# Tuning a nanobody against a MerR family regulator

The target is a MerR family transcriptional regulator from Bacteroidota.

Target sequence: MNTNDLVPVTVLCMHYKIEMSFFYSLEEVGLINLESIEETKFIPSESIGEIEKIIRLQQDLNLNLEAIDVVFNLLNKVSVLQDELQSARNRLQIYERNEYI

Starting nanobody, numbered sequentially like the target: DVQLQESGGGSVQAGGSLTLSCTASGLPLSLTIMGWYRQAPGKERELIATISSFRNIKYKDSVQGRFIITRDNTGDNTKSTVTLQMNRLKPEDTAVYYCNTRYALSGEETWGQGTRVTVSS

Predicted complex (target, then binder):
Amino acid sequence: MNTNDLVPVTVLCMHYKIEMSFFYSLEEVGLINLESIEETKFIPSESIGEIEKIIRLQQDLNLNLEAIDVVFNLLNKVSVLQDELQSARNRLQIYERNEYI
Amino acid sequence: DVQLQESGGGSVQAGGSLTLSCTASGLPLSLTIMGWYRQAPGKERELIATISSFRNIKYKDSVQGRFIITRDNTGDNTKSTVTLQMNRLKPEDTAVYYCNTRYALSGEETWGQGTRVTVSS
Repeated sequence: MNTNDLVPVTVLCMHYKIEMSFFYSLEEVGLINLESIEETKFIPSESIGEIEKIIRLQQDLNLNLEAIDVVFNLLNKVSVLQDELQSARNRLQIYERNEYI
Repeated sequence: DVQLQESGGGSVQAGGSLTLSCTASGLPLSLTIMGWYRQAPGKERELIATISSFRNIKYKDSVQGRFIITRDNTGDNTKSTVTLQMNRLKPEDTAVYYCNTRYALSGEETWGQGTRVTVSS
């Protein structure tokens, strides 16, 4: 892997004002691998999009990874329920406009 | 939740190549590790390769350099496709290959039904 595909973790820490411990947590659970080059830690650039999504939640809401996982699961459930509600409303609207009872 | 669809197994002569595919659906697929295990007759299921939602890759030593795992999260976080390109296959690679998805924090897993790979000498 050449260095053009790696981003220094310290750059992300400074830009988002987060601690290195956040990245160690991701590594501990197997989600990322922190590459060490001359004692500087790097992550692959293709990982940045997903990492920034998680960082935004940690930064904005001060959530640890377990809490972020809960947030994602709840948002998914809300999205599924919203789709089901819309589907039910669409069926009811058709019934009320077009059915003989 | 997570639903897995596997494909790509079959028979090949030694030295040949096969590609396995596994598509996972179900939200959220962030913070997940997907991978492939295999089980030969009379042996325990063994981990072959994993790739996280952040594209962290690990290989079993015996397949390093021959197998290539990739992950594509096309469309958003709701669907992921993991591909295992198996090159320079050997008769000892003969096994049933299982796709696996694990939530990184809880450890909750979902398994595929298995795809048979046969490598003849």

All structures and binding effects described here are computed predictions, not measurements.

## 1. Phe54Leu/Asn56Phe

In the nanobody's CDR2, Phe54 lies against target Leu26, Leu31, Ile32, Glu50, Ile51 and Ile54, while Asn56 hydrogen-bonds to the target backbone at Gly30 and Ile32. The predicted verdict on binding is favorable, and this becomes the working design.

The pose shifts. Leu54 keeps target Leu31, Glu50 and Ile54, and Phe56 spreads over Ile32, Asn33, Pro44, Ser47 and Ile51. Binder Ile57 and Arg102 gain hydrogen bonds to target Asn33 and Val29. The relocated ring may cover this largely nonpolar patch better, though neither substitution is isolated.

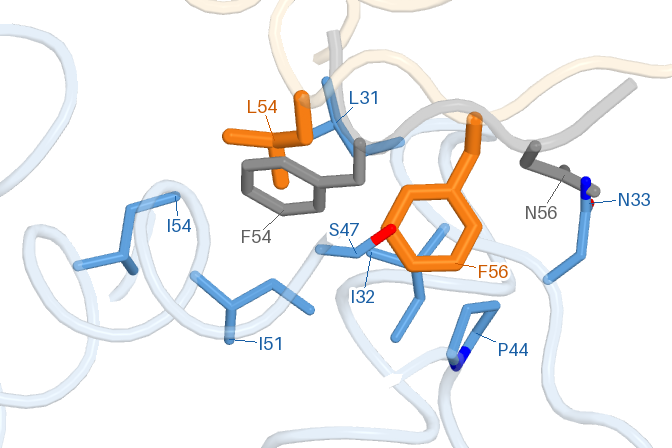
Phe54Leu/Asn56Phe near target Leu31, Ile32 and Ile51, with old side chains gray, new ones orange and target residues blue. Throughout, dashed lines are the polar contacts of just the one model drawn; only those that persist from model to model count as bonds in the text.

## 2. Leu29Asp/Ile57His

Leu29 in CDR1 grazes target Asn73 and Asn76, and the Ile57 backbone bonds to target Asn33. The variant is predicted to bind about as well, so the working design stands. Asp29 meets target Asn76 without finding a charged partner, and His57 keeps the backbone bond.

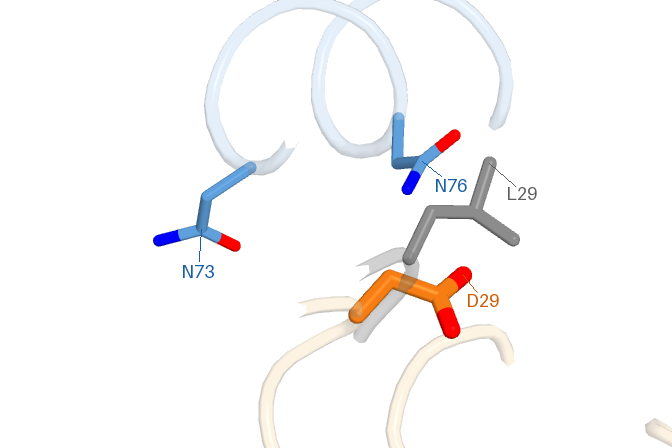
Leu29Asp beside target Asn73 and Asn76.

## 3. Leu54Ile/Ala104Val

Leu54 contacts target Leu31, Glu50 and Ile54, and Ala104 in CDR3 rests on target Val29 and Leu31. The computed effect is a large reduction in binding, and the pair is dropped. No reliable pose emerges. Both new side chains branch at the beta carbon, which may crowd the surface around target Leu31.

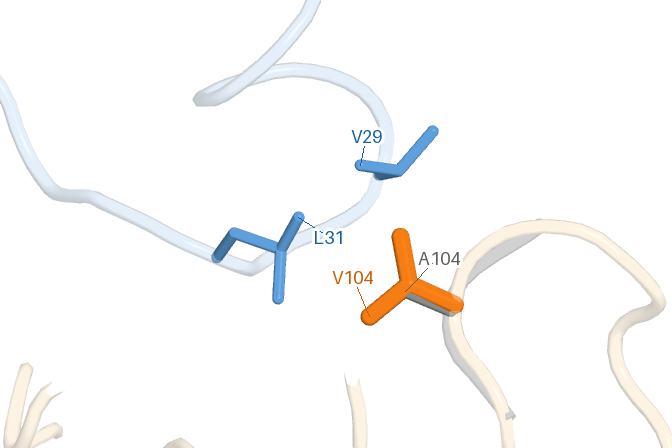
Ala104Val laid onto the earlier pose, with target Val29 and Leu31.

## 4. Leu29Gln/Phe56Met

Leu29 is marginal, whereas Phe56 covers the patch from target Ile32 to Ile51. This sequence binds with similar predicted tightness and is not adopted. Gln29 only brushes the target, and Met56 keeps target Ile32, Asn33 and Pro44 but loses Ser47 and Ile51. New contacts elsewhere, including a Leu54 backbone bond to target Ser47, may compensate.

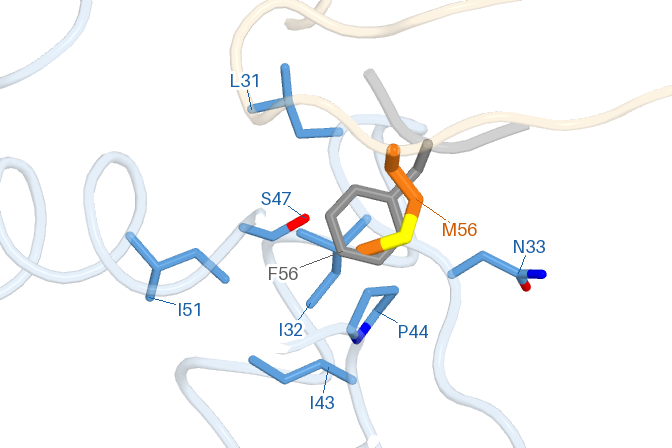
Phe56Met among target Ile32, Asn33, Pro44 and Ile51.

## 5. Leu29Ser/Ser52Arg

Leu29 contributes little, but Ser52 in CDR2 sits against target Leu31 and hydrogen-bonds to its backbone. Predicted binding deteriorates sharply, and neither substitution is kept. The model finds no convincing pose. Since position 29 has tolerated other polar residues, I suspect that arginine cannot fit where serine did.

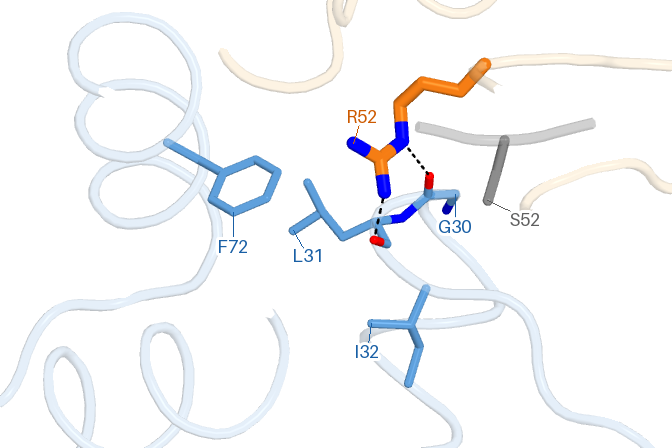
Ser52Arg near target Gly30, Leu31 and Ile32.

## 6. Leu31Phe/Ile33Val

In CDR1, the binder's Leu31 touches the target's Leu31, Leu65, Asp69 and Phe72, and Ile33 lies over target Gly30. The result is a tighter predicted binder and the new working design.

Phe31 gives up target Leu65 but reaches Ile54 and Ile68, keeping a backbone bond to Asp69. Val33 still covers target Gly30. The ring probably fills this hydrophobic pocket more completely, although valine may share the credit.

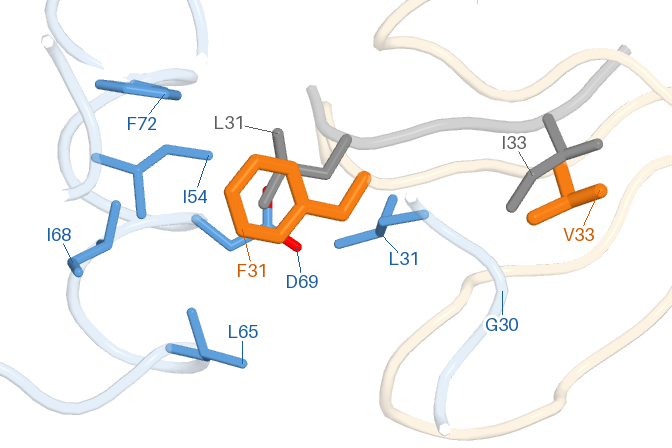
Leu31Phe/Ile33Val with target Gly30, Ile54, Ile68 and Phe72.

## 7. Val33Leu/Ala104Lys

Val33 and Ala104 meet the neighboring target residues Val29, Gly30 and Leu31. The predicted verdict is strongly unfavorable, and the working design stays. There is no trustworthy pose to inspect, but both replacements are longer, and lysine brings a charge to a nonpolar spot.

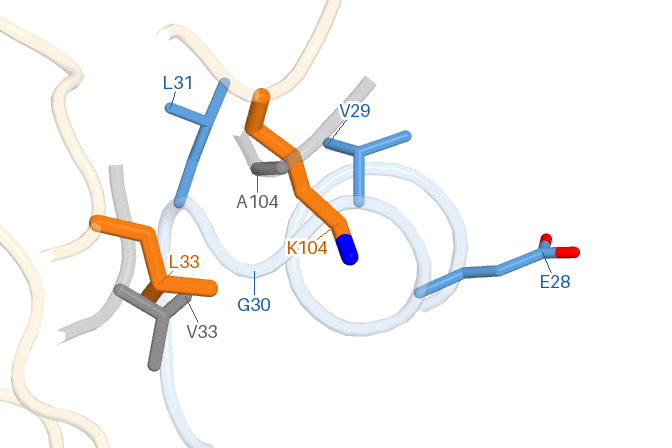
Val33Leu/Ala104Lys beside target Glu28, Val29, Gly30 and Leu31.

## 8. Ser30Asn/Ala104Ser

Ser30 in CDR1 hydrogen-bonds to target Asp69 and Asn73 and touches Phe72, while Ala104 rests on target Val29 and Leu31. The variant is predicted to bind worse and is set aside. Ser104 keeps its contacts and adds a bond to the target Val29 backbone, but Asn30 loses both of serine's bonds, which seems the likelier cost.

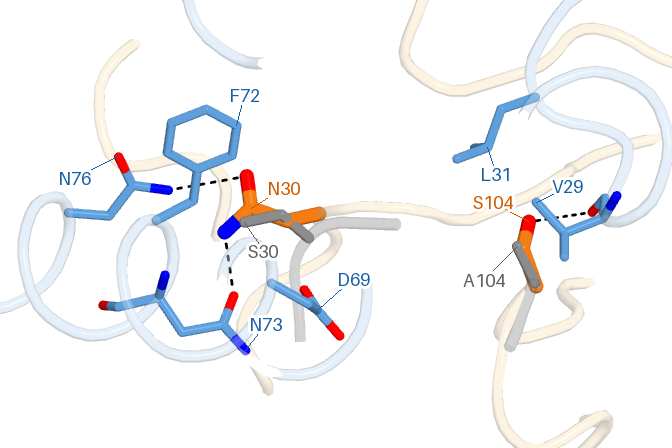
Ser30Asn/Ala104Ser with target Val29, Leu31, Asp69 and Asn73.

## 9. Leu29Asn/Lys58Glu

Leu29 now touches target Asp69, and Lys58 in CDR2 leans on target Asn33. The computed effect is a steep loss of binding, so neither is retained. No dependable pose is found. Reversing a charge near an acidic target could hurt, but these modest contacts do not explain it.

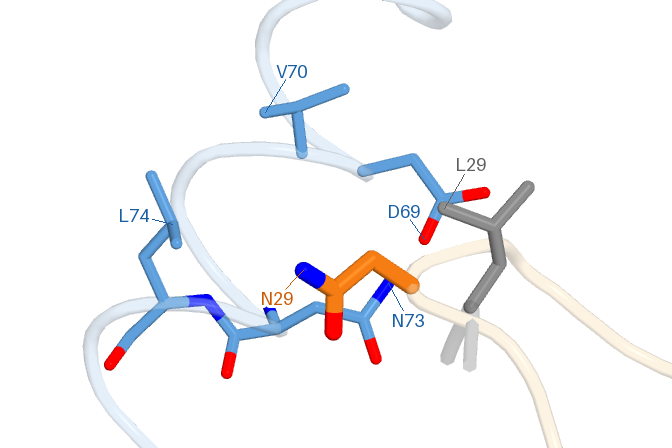
Leu29Asn laid onto the earlier pose, near target Asp69 and Asn73.

## 10. Phe56Ile/Leu105Arg

Phe56 spans target Leu31, Ile32, Asn33, Ile43, Pro44, Ser47 and Ile51, and Leu105 in CDR3 contacts target Val29, Leu65 and Glu66. This sequence binds far more loosely in the prediction and is discarded. With no settled pose, I can only infer that isoleucine covers too little, or that arginine suits the nonpolar contacts poorly despite the nearby glutamate.

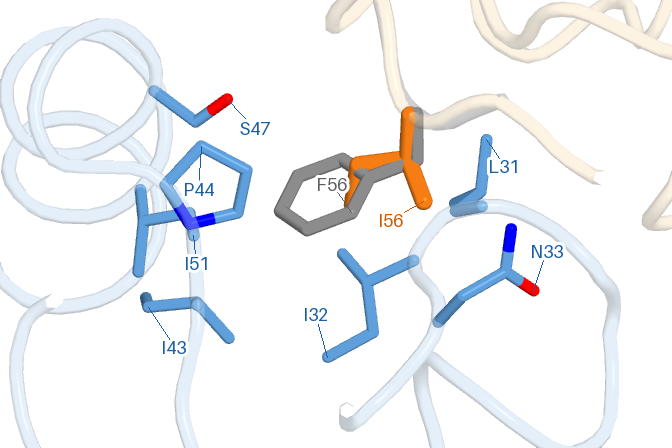
Phe56Ile laid onto the earlier pose, among target Ile32, Ile43 and Ile51.

## 11. Leu29Asp/Ile57His

The pair from design 2 returns, now alongside Phe31 and Val33. Leu29 touches target Asp69, and the Ile57 backbone bonds to target Asn33. Predicted binding improves, making this the working design.

Asp29 forms a salt bridge with target Lys77, while His57 only skims target Asn33. Phe31 picks up target Asn73, and Leu54 gains target Phe72. The earlier CDR1 substitutions may have placed aspartate within reach of the lysine, which would explain why the same pair was neutral before.

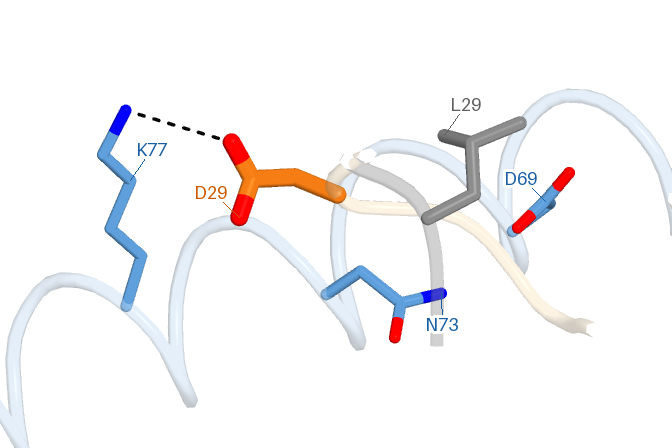
Leu29Asp with target Asp69, Asn73 and Lys77.

## 12. Asp29Leu/Lys58Gln

Asp29 pairs with target Lys77, and Lys58 hardly reaches target Asn33. The result is a looser predicted binder, which is not kept. Gln58 gains a hydrogen bond to target Asn33, but Leu29 has no stable contact, and Phe31, Leu54 and Phe56 each lose a neighbor. This supports the salt bridge as a brace for the wider interface.

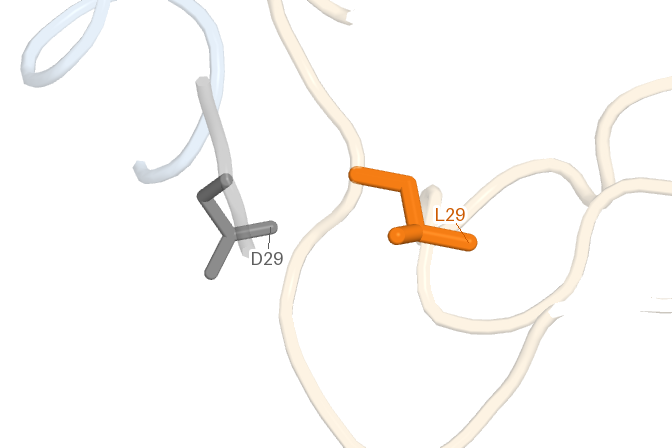
Asp29Leu with the old binder laid onto the new pose and no target residue near enough to draw.

## 13. Phe56Trp/Leu105Met

Phe56 occupies the patch around target Ile32 and Ile51, while Leu105 meets target Val29, Leu65, Glu66 and Asp69. The predicted verdict is heavily unfavorable, and the pair is dropped. No credible pose remains. Both replacements are hydrophobic, so shape is the probable issue, perhaps the bulk of tryptophan.

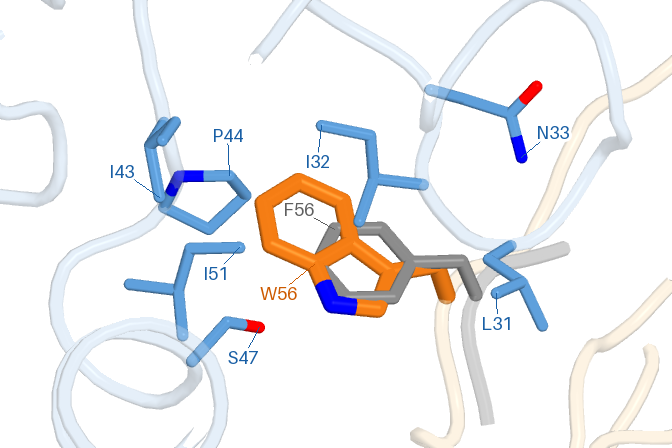
Phe56Trp among target Ile32, Ile43, Ser47 and Ile51.

## 14. Phe31Ile/Phe56Asn

Phe31 sits among target Leu31, Ile68, Asp69, Phe72 and Asn73, and Phe56 covers the target Ile32 patch. The variant is predicted to bind much worse and is left behind. Its pose is uncertain. Asn56 was workable beside the original Phe54, but here both aromatic anchors go at once, probably leaving too little packing.

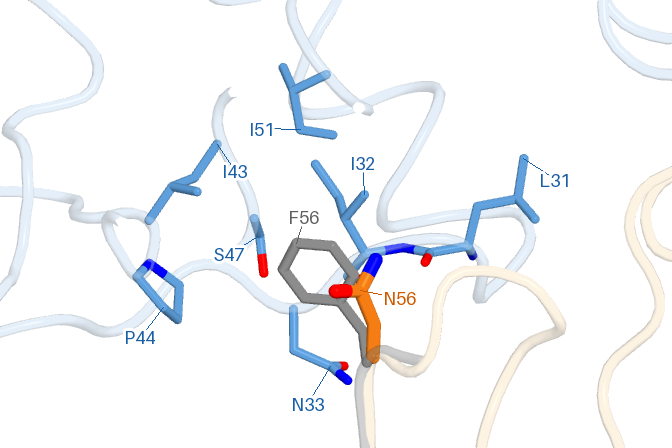
Phe56Asn laid onto the earlier pose, near target Ile32, Asn33 and Ile51.

## 15. Phe31Leu/His57Ile

These restore starting residues where Phe31 fills the pocket by target Ile68 and His57 skims target Asn33. The computed effect is a large reduction in binding, so the working design holds.

Ile57 regains its backbone bond, but binder Leu31 misses target Ile68 and Asn73. The Asp29 salt bridge and the Ser30 bond to target Asp69 also vanish. As in design 2, aspartate beside leucine fails to engage target Lys77, suggesting that Phe31 helps position the loop.

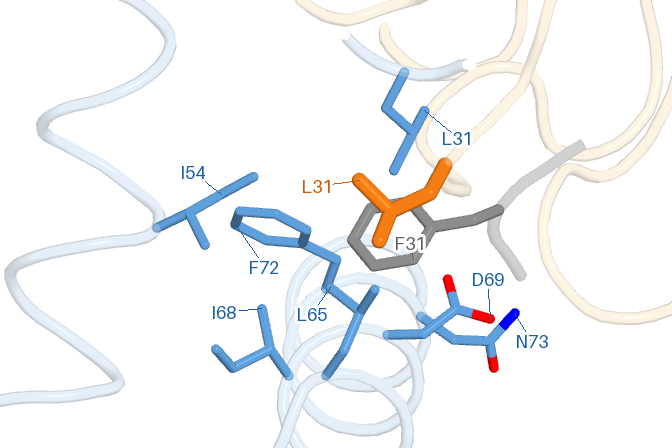
Phe31Leu with target Leu31, Ile68, Asp69 and Phe72.

## 16. Leu54Gly/Phe56Leu

Leu54 contacts target Leu31, Ile54 and Phe72, next to Phe56 on its patch. This sequence is modelled as binding far more loosely and is not adopted. No firm pose results, plausibly because removing one side chain and shrinking the other strips CDR2 of much of its hydrophobic surface.

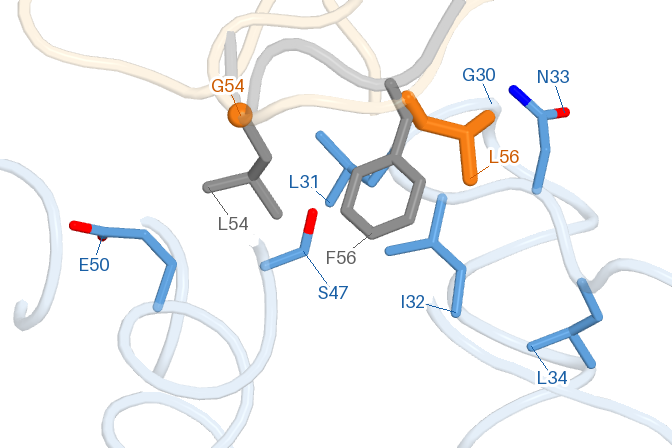
Leu54Gly/Phe56Leu laid onto the earlier pose, near target Leu31, Ile32 and Glu50.

## 17. Phe31Val/Lys58Ser

Phe31 reaches target Ile68 and Phe72, whereas Lys58 is peripheral. Predicted binding deteriorates severely, and neither substitution is kept. The pose cannot be assigned with confidence. Valine is probably too short for the pocket, consistent with the other smaller residues tried there.

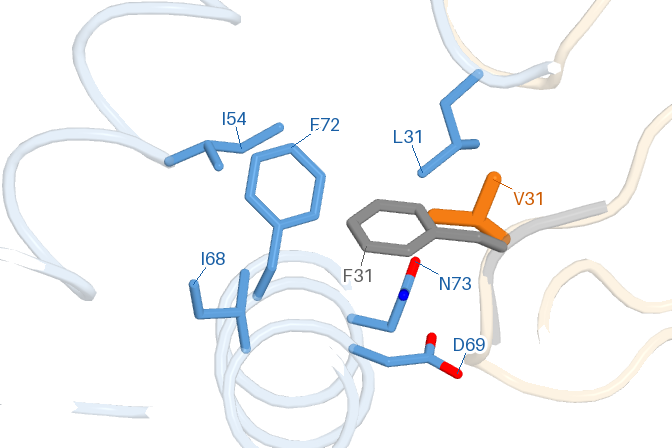
Phe31Val laid onto the earlier pose, among target Leu31, Ile68 and Phe72.

## What this target wants

Design 11 is the best overall, carrying Leu29Asp/Leu31Phe/Ile33Val/Phe54Leu/Asn56Phe/Ile57His. It is predicted to bind far better than the starting nanobody, with a moderately confident interface.

Final sequence: DVQLQESGGGSVQAGGSLTLSCTASGLPDSFTVMGWYRQAPGKERELIATISSLRFHKYKDSVQGRFIITRDNTGDNTKSTVTLQMNRLKPEDTAVYYCNTRYALSGEETWGQGTRVTVSS

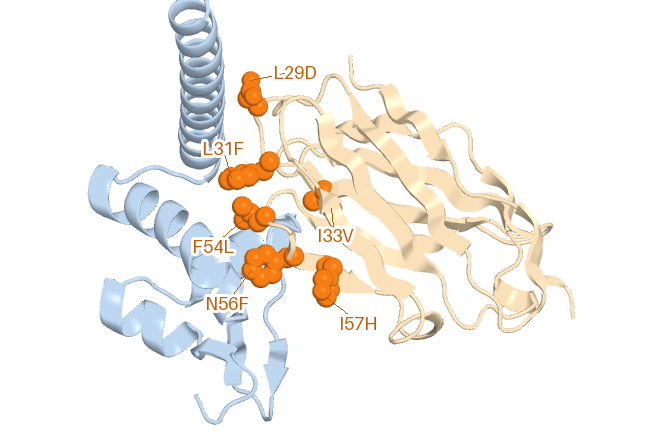
The final complex, with the target pale blue, the binder pale orange and the substituted side chains as orange spheres.

The predictions favor hydrophobic packing around target Leu31. On the binder, that means phenylalanine at 31 toward target Ile68 and Phe72, phenylalanine at 56 over target Ile32 and Ile51, and leucines at 54 and 105. Methionine appears tolerable at 56. Compact residues suit the close approaches to target Val29 through Leu31: Val33, Ser52 and Ala104.

The favored polar contacts are binder Ser30 to target Asp69, Ser52 and Arg102 to the target backbone, and Asp29 to target Lys77, a bridge seen only with Phe31 present.

Since every substitution came paired, the cautions are inferences. The predictions argue against shrinking Phe31, putting tryptophan or a branched aliphatic residue at 56, and placing long, charged side chains at 52, 104 or 105.